Substitutions in a minibinder against a DUF3006 domain-containing protein

The target was a DUF3006 domain-containing protein, or possibly one domain of it. Its site combined a group of strands with a helix near the end of the chain.

Target sequence: MDGTYTGVVDRIEDGEIAVILLEEDEQVIEQVDIPADRLPEPARTDGGVLSVTLEDSEVVSMEYRPDATRERRESVQEKLDRLSERLSDREE

Starting 85-residue binder: SLFKFPPRKKRLEKGAEIVREIMSSEVFKKMSVEDQARAFGIVALLAPSYTMAMAIVKVATETMHPYLSEEEKEKFDGIMKEVMQ

In silico complex, binder last:
Amino acid sequence: MDGTYTGVVDRIEDGEIAVILLEEDEQVIEQVDIPADRLPEPARTDGGVLSVTLEDSEVVSMEYRPDATRERRESVQEKLDRLSERLSDREE
Amino acid sequence: SLFKFPPRKKRLEKGAEIVREIMSSEVFKKMSVEDQARAFGIVALLAPSYTMAMAIVKVATETMHPYLSEEEKEKFDGIMKEVMQ
């Protein structure tokens, strides 16, 4: 598996293992697990967005994407607001 | 589809616990199908990870579908798809 993918930090287990979901066309296509200390420090948070480069199915580089992280969090917040508004606006 | 990278068993078990807790509420039981889907969607969006959100949506869908008409399934699934995109 070669190429550069959008990666999202799904979780950090026990502070030791970062679980990263690789996306292509807004679909999760693969999961990679790496030591958490290999993450760029700003990406050591849930929902952090990375540019992940693979060569022969190995992670060879990662770049934290602050603008993409912000956009993703805003999209989640927008969905929460929309769903909460519709639920609270219902009579009964 | 919502489940192209399905959660592992541990996440599904945790999702089932969450779904059972939500469904036990008297408030939830009185909701319309759309509002029930929105309630699950809010909980999924607040989940600590995308994989946990997927587990909640998967379990909620599998649990609710036997009680829903085909029209209700379409409404429920449409909301779940919007949540997970």

The target's strands presented Asp10, Arg11 and Glu13 alongside nonpolar Leu21 and Val28, while its helix displayed Leu80, Leu83 and Leu87 among basic residues. All structures and binding changes were predicted computationally, not measured in the lab. Each trial modified the best design so far, called the template, and was compared with it.

Trial 1, p.Asp35His/p.Leu45Ala, scored far below the starting template. On the binder's third helix, Asp35 had formed a salt bridge with target Arg90, and Leu45 had rested against target Lys79 and Leu80. The variant could not be placed reliably on the target. Losing either the charge or the nonpolar bulk could have been responsible.

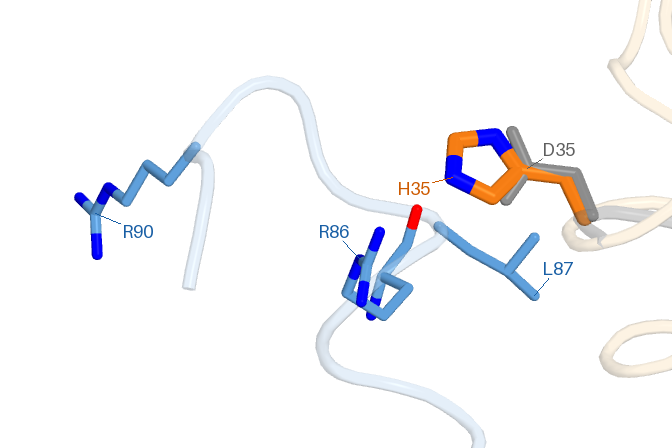
The p.Asp35His substitution, with the old side chain gray, the new one orange, and target Arg86, Leu87 and Arg90 blue. Only one of the repeated predictions is pictured each time, with dashes for its possible hydrogen bonds; the description keeps to bonds found in a majority of the models.

Trial 2, p.Phe5Tyr/p.Ser24Glu, scored about level with the template, which was retained. In a binder loop, Phe5 had lain against target Val28, Glu30 and Gln31, whereas tyrosine only grazed Gln31. Binder position 24 made no lasting contact either way. The contacts did not explain why the reduced packing cost so little.

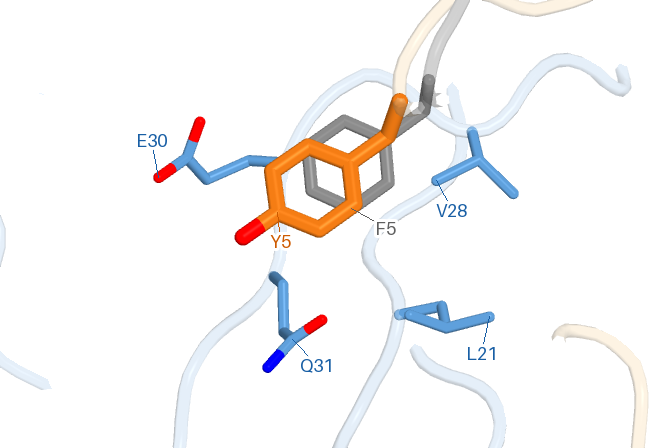
The p.Phe5Tyr substitution with target Val28, Glu30 and Gln31.

In trial 3, p.Tyr50Leu was predicted to bind much more tightly and became the template. At the start of the binder's fourth helix, leucine kept the backbone hydrogen bond to target Asp10 and the contact with Leu21, but no longer reached Val28. That valine gained a backbone hydrogen bond with binder Phe5 and a contact with binder Met54, while binder Lys4 met target Ile29. The smaller side chain may have let its neighbors settle against the strands.

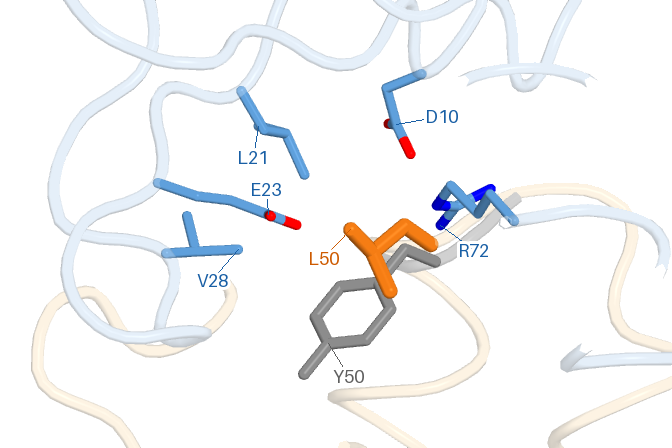
The p.Tyr50Leu substitution with target Asp10, Leu21 and Val28.

Trial 4, p.Thr51Asp/p.Glu82Asp, gave a much poorer predicted binder, with no dependable placement. Binder Thr51 had hydrogen-bonded to target Asp10, and binder Glu82, on the fifth helix, had paired with target Arg82. Aspartate might have been repelled at the first position or too short at the second.

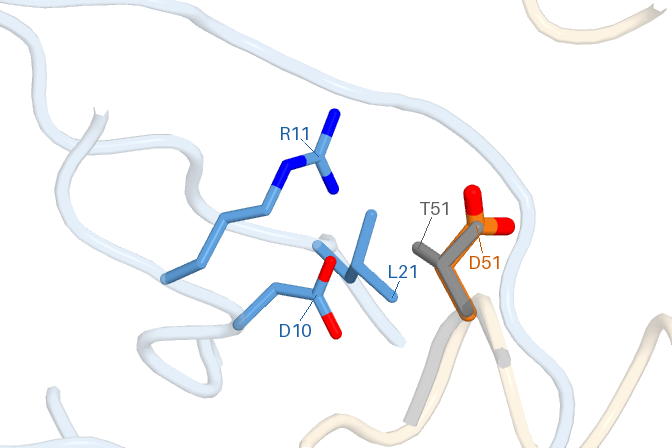
The p.Thr51Asp substitution, laid onto the template's pose, with target Asp10, Arg11 and Leu21.

In trial 5, p.Leu50Met scored below the template. Methionine reached target Val28, as tyrosine had, and binder Phe5 lost its packing and backbone hydrogen bond there. This suggested that compact, branched leucine fitted better than longer side chains.

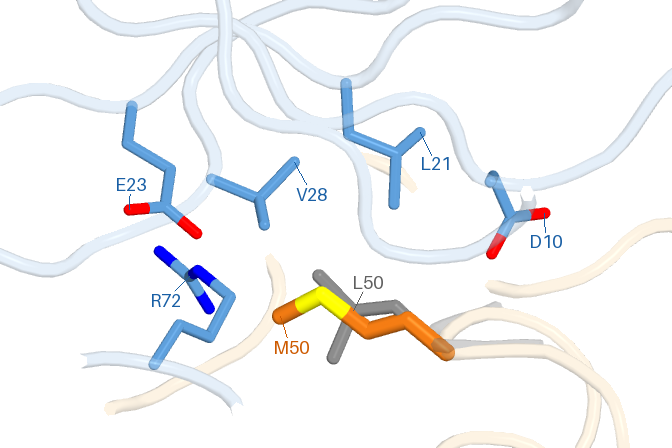
The p.Leu50Met substitution with target Asp10, Leu21 and Val28.

Trial 6 introduced p.Ile42Tyr, and predicted binding was much weaker. On the binder's third helix, Ile42 had nestled against target Leu83 and Leu87. Tyrosine instead met Leu80, Leu83 and Ser84, and the bond between binder Phe5 and target Val28 disappeared. The ring may have shifted the whole binder.

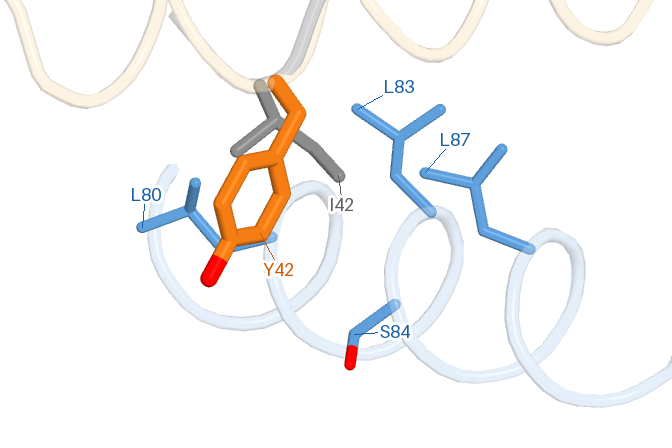
The p.Ile42Tyr substitution with target Leu80, Leu83, Ser84 and Leu87.

Trial 7, p.Ile42Trp, also scored far below the template. No reliable complex emerged, consistent with the target's leucine patch leaving too little room for an aromatic side chain here.

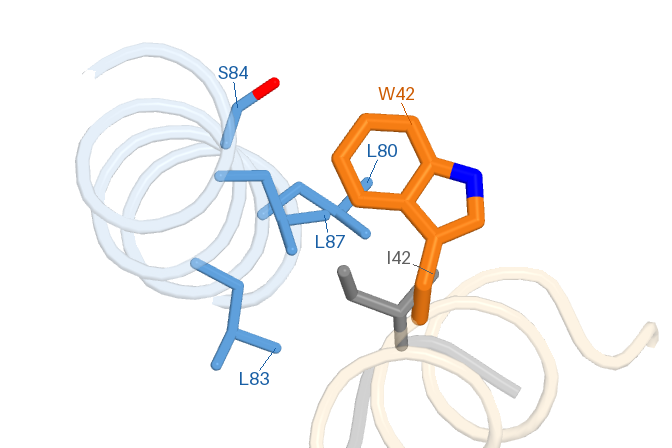
The p.Ile42Trp substitution with target Leu80, Leu83, Ser84 and Leu87.

With p.Arg38Glu/p.Val83Ala, trial 8 produced a much poorer predicted binder whose position was uncertain. On the third helix, binder Arg38 had lain along target Leu83, Arg86 and Leu87, while binder Val83 had made a backbone hydrogen bond to target Lys79. Glutamate might seem suited to nearby target Arg86 and Arg90, but arginine's long chain also supplies packing. Neither substitution was tested alone.

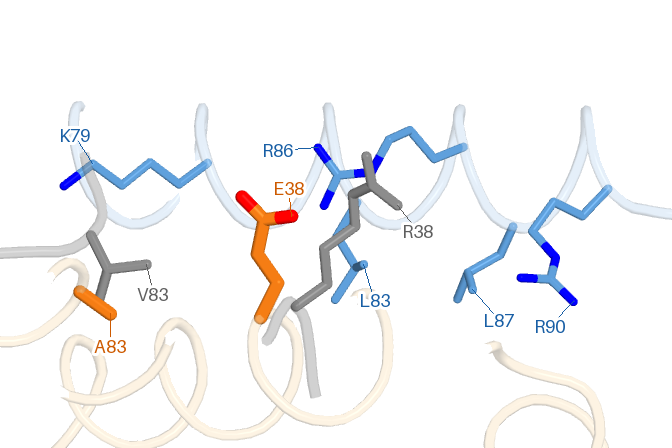
The p.Arg38Glu/p.Val83Ala substitutions with target Lys79, Leu83, Arg86, Leu87 and Arg90.

Trial 9, p.Met31Gln, scored above the template and replaced it. This binder loop position only brushed target Leu87 before and after, so the contacts did not explain the gain.

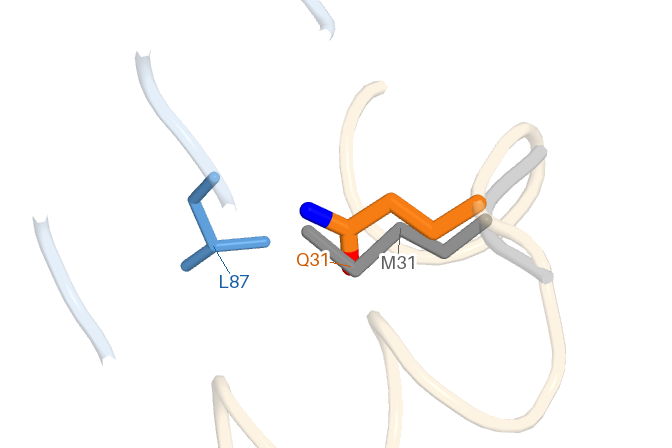
The p.Met31Gln substitution with target Leu87.

In trial 10, p.Arg11Phe/p.Thr51Ser was predicted to bind more tightly, and both substitutions were carried forward. On the first helix, the template's Arg11 had lacked a stable contact, whereas phenylalanine lay against the target's Arg11. Binder Ser51 kept the hydrogen bonds to target Asp10 and added one to that same arginine. Binder Lys10 also approached it and gained a salt bridge with target Glu13. Aromatic rings pair well with arginine, but either substitution could have supplied the benefit.

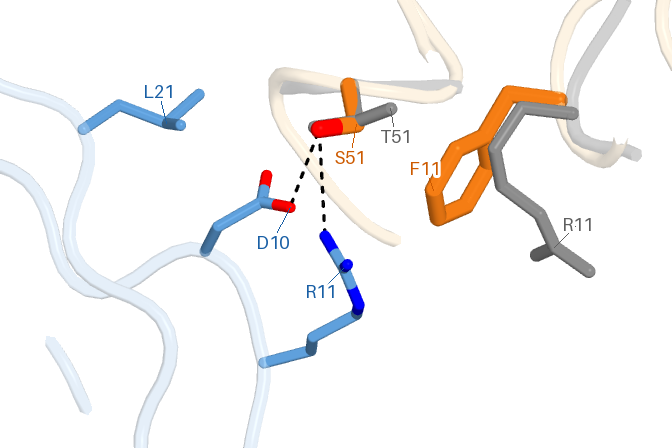
The p.Arg11Phe/p.Thr51Ser substitutions with target Asp10, Arg11 and Leu21.

Trial 11, p.Phe11His, yielded a poorer predicted binder. Histidine scarcely reached target Arg11, suggesting that its smaller, more polar ring could not replace phenylalanine's broad face.

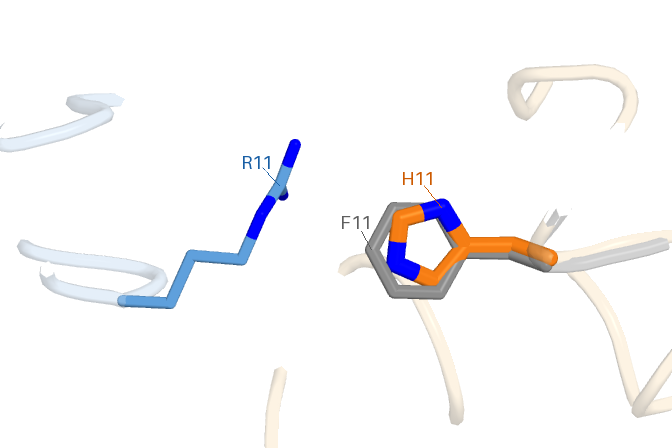
The p.Phe11His substitution with target Arg11.

Trial 12 combined p.Lys4Leu/p.Leu45Ile and scored far below the template. In the binder's opening loop, Leu4 settled against target Gln27, which lysine had only skimmed. Binder Ile45 retained target Lys79 and Leu80 but lost Val76, while binder Ile42 gained target Leu80. Isoleucine's branching near the backbone may have fitted poorly, although its effect was not isolated.

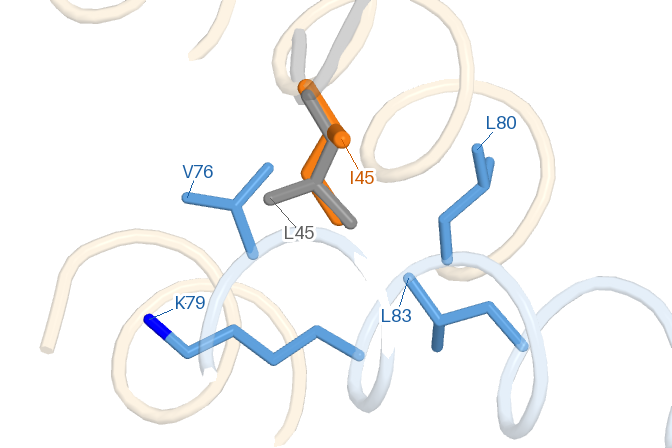
The p.Leu45Ile substitution with target Val76, Lys79 and Leu80.

In trial 13, p.Lys10Tyr was predicted to bind more weakly. Tyrosine gave up the salt bridge with target Glu13 and found no steady partner. That bridge apparently outweighed any repulsion between the lysine and target Arg11.

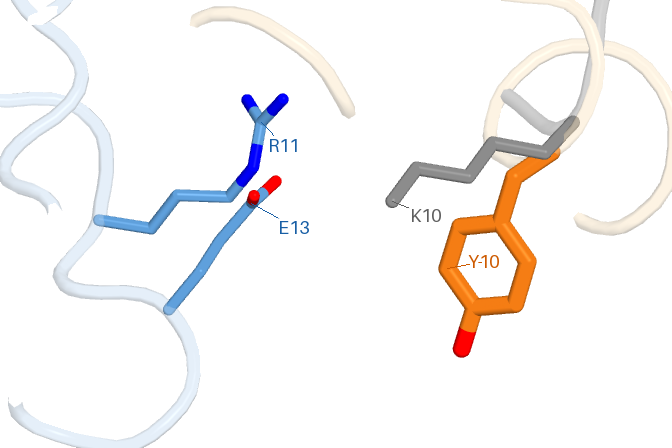
The p.Lys10Tyr substitution with target Arg11 and Glu13.

Trial 14, p.Leu45Trp, made a much poorer predicted binder. Leucine had fitted against target Val76, Lys79 and Leu80, whereas the variant had no trustworthy placement. Tryptophan was probably too bulky for the space between the helices.

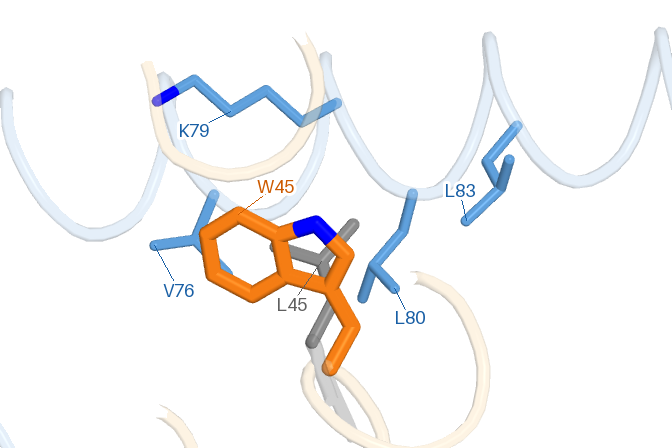
The p.Leu45Trp substitution with target Val76, Lys79 and Leu80.

Trial 15, p.Phe11Asp, scored below the template. Despite its opposite charge, aspartate made no lasting contact with target Arg11. Binder Lys10 lost its bridge to target Glu13, and binder Arg8 came near the like-charged target Arg11. As with histidine, losing phenylalanine's packing seemed costly.

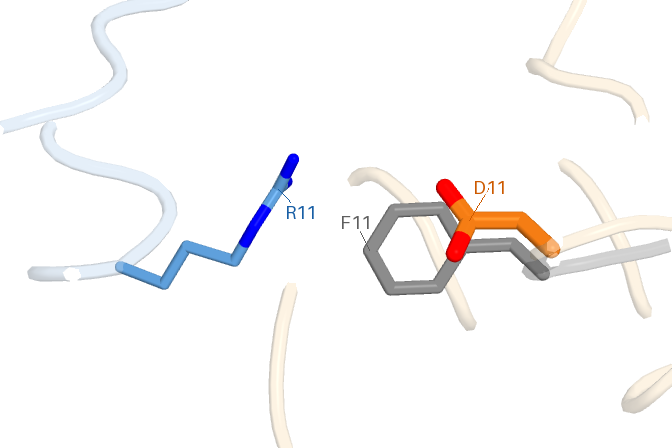
The p.Phe11Asp substitution with target Arg11.

In trial 16, p.Arg38Ile/p.Leu45Ile was predicted to bind much more weakly. Binder Ile38 kept arginine's packing partners without its positive charge, and binder Glu34 gained salt bridges to target Arg86 and Arg90. However, binder Ile45 lost target Val76, binder Leu50 lost target Val8, and binder Glu82 lost its backbone hydrogen bond to target Lys79. The parallel with trial 12 cast suspicion on Ile45 without proving it responsible.

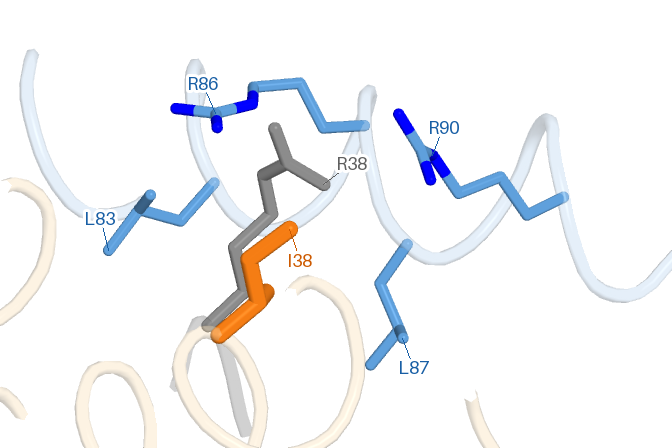
The p.Arg38Ile substitution with target Leu83, Arg86, Leu87 and Arg90.

Trial 17 applied p.Leu50Met to the newer template and scored below it. Methionine kept the contacts with target Asp10 and Leu21 but exchanged Val8 for Val28, again suggesting that leucine's shape suited these strands better.

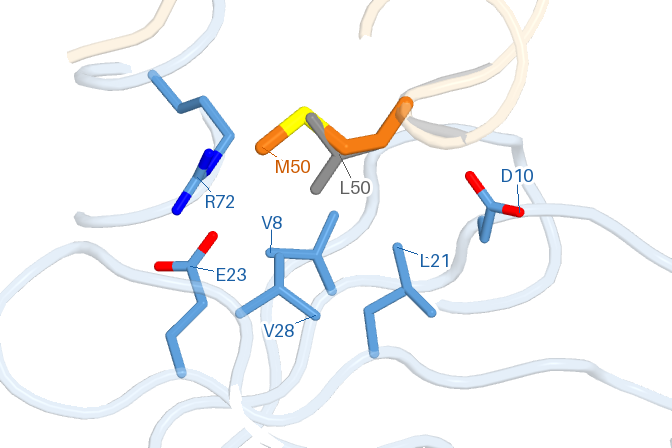
The p.Leu50Met substitution with target Val8, Asp10, Leu21 and Val28.

The best design overall came from trial 10. It carried p.Arg11Phe/p.Met31Gln/p.Tyr50Leu/p.Thr51Ser and was predicted to bind much more tightly than the starting binder.

Final sequence: SLFKFPPRKKFLEKGAEIVREIMSSEVFKKQSVEDQARAFGIVALLAPSLSMAMAIVKVATETMHPYLSEEEKEKFDGIMKEVMQ

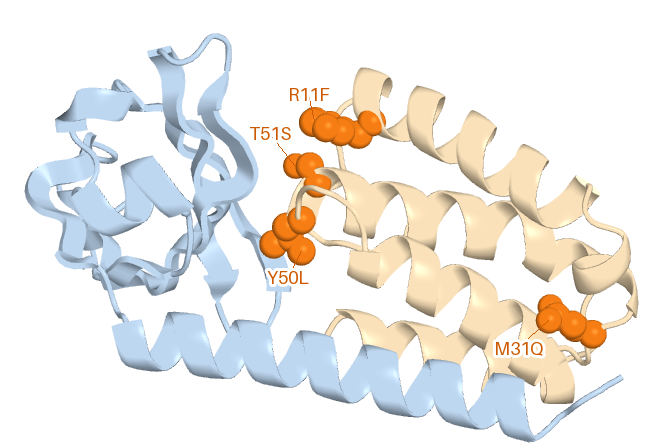
The final complex, with the target pale blue, the binder pale orange and side chains that differ from the start as orange spheres.

Against the target's strands, the predictions favored leucine at binder position 50 over tyrosine or methionine, phenylalanine at 11 against target Arg11, and lysine at 10 beside target Glu13. The best design also placed a small hydroxyl side chain at 51 by target Asp10 and paired its Phe5 backbone with target Val28. Glutamine was preferred at binder position 31 for no evident structural reason.

Against the target's helix, the predictions favored medium-sized aliphatic side chains, binder Ile42 and Leu45, and strongly disfavored the large aromatics tried there. They also supported keeping binder Asp35, Arg38 and Glu82, and avoiding alanine or isoleucine at 45, although that evidence came only from paired substitutions. Variants with a new acid at binder position 11, 38 or 51 all scored lower, so an opposite charge on the target was not by itself a reason to give up a well-packed side chain.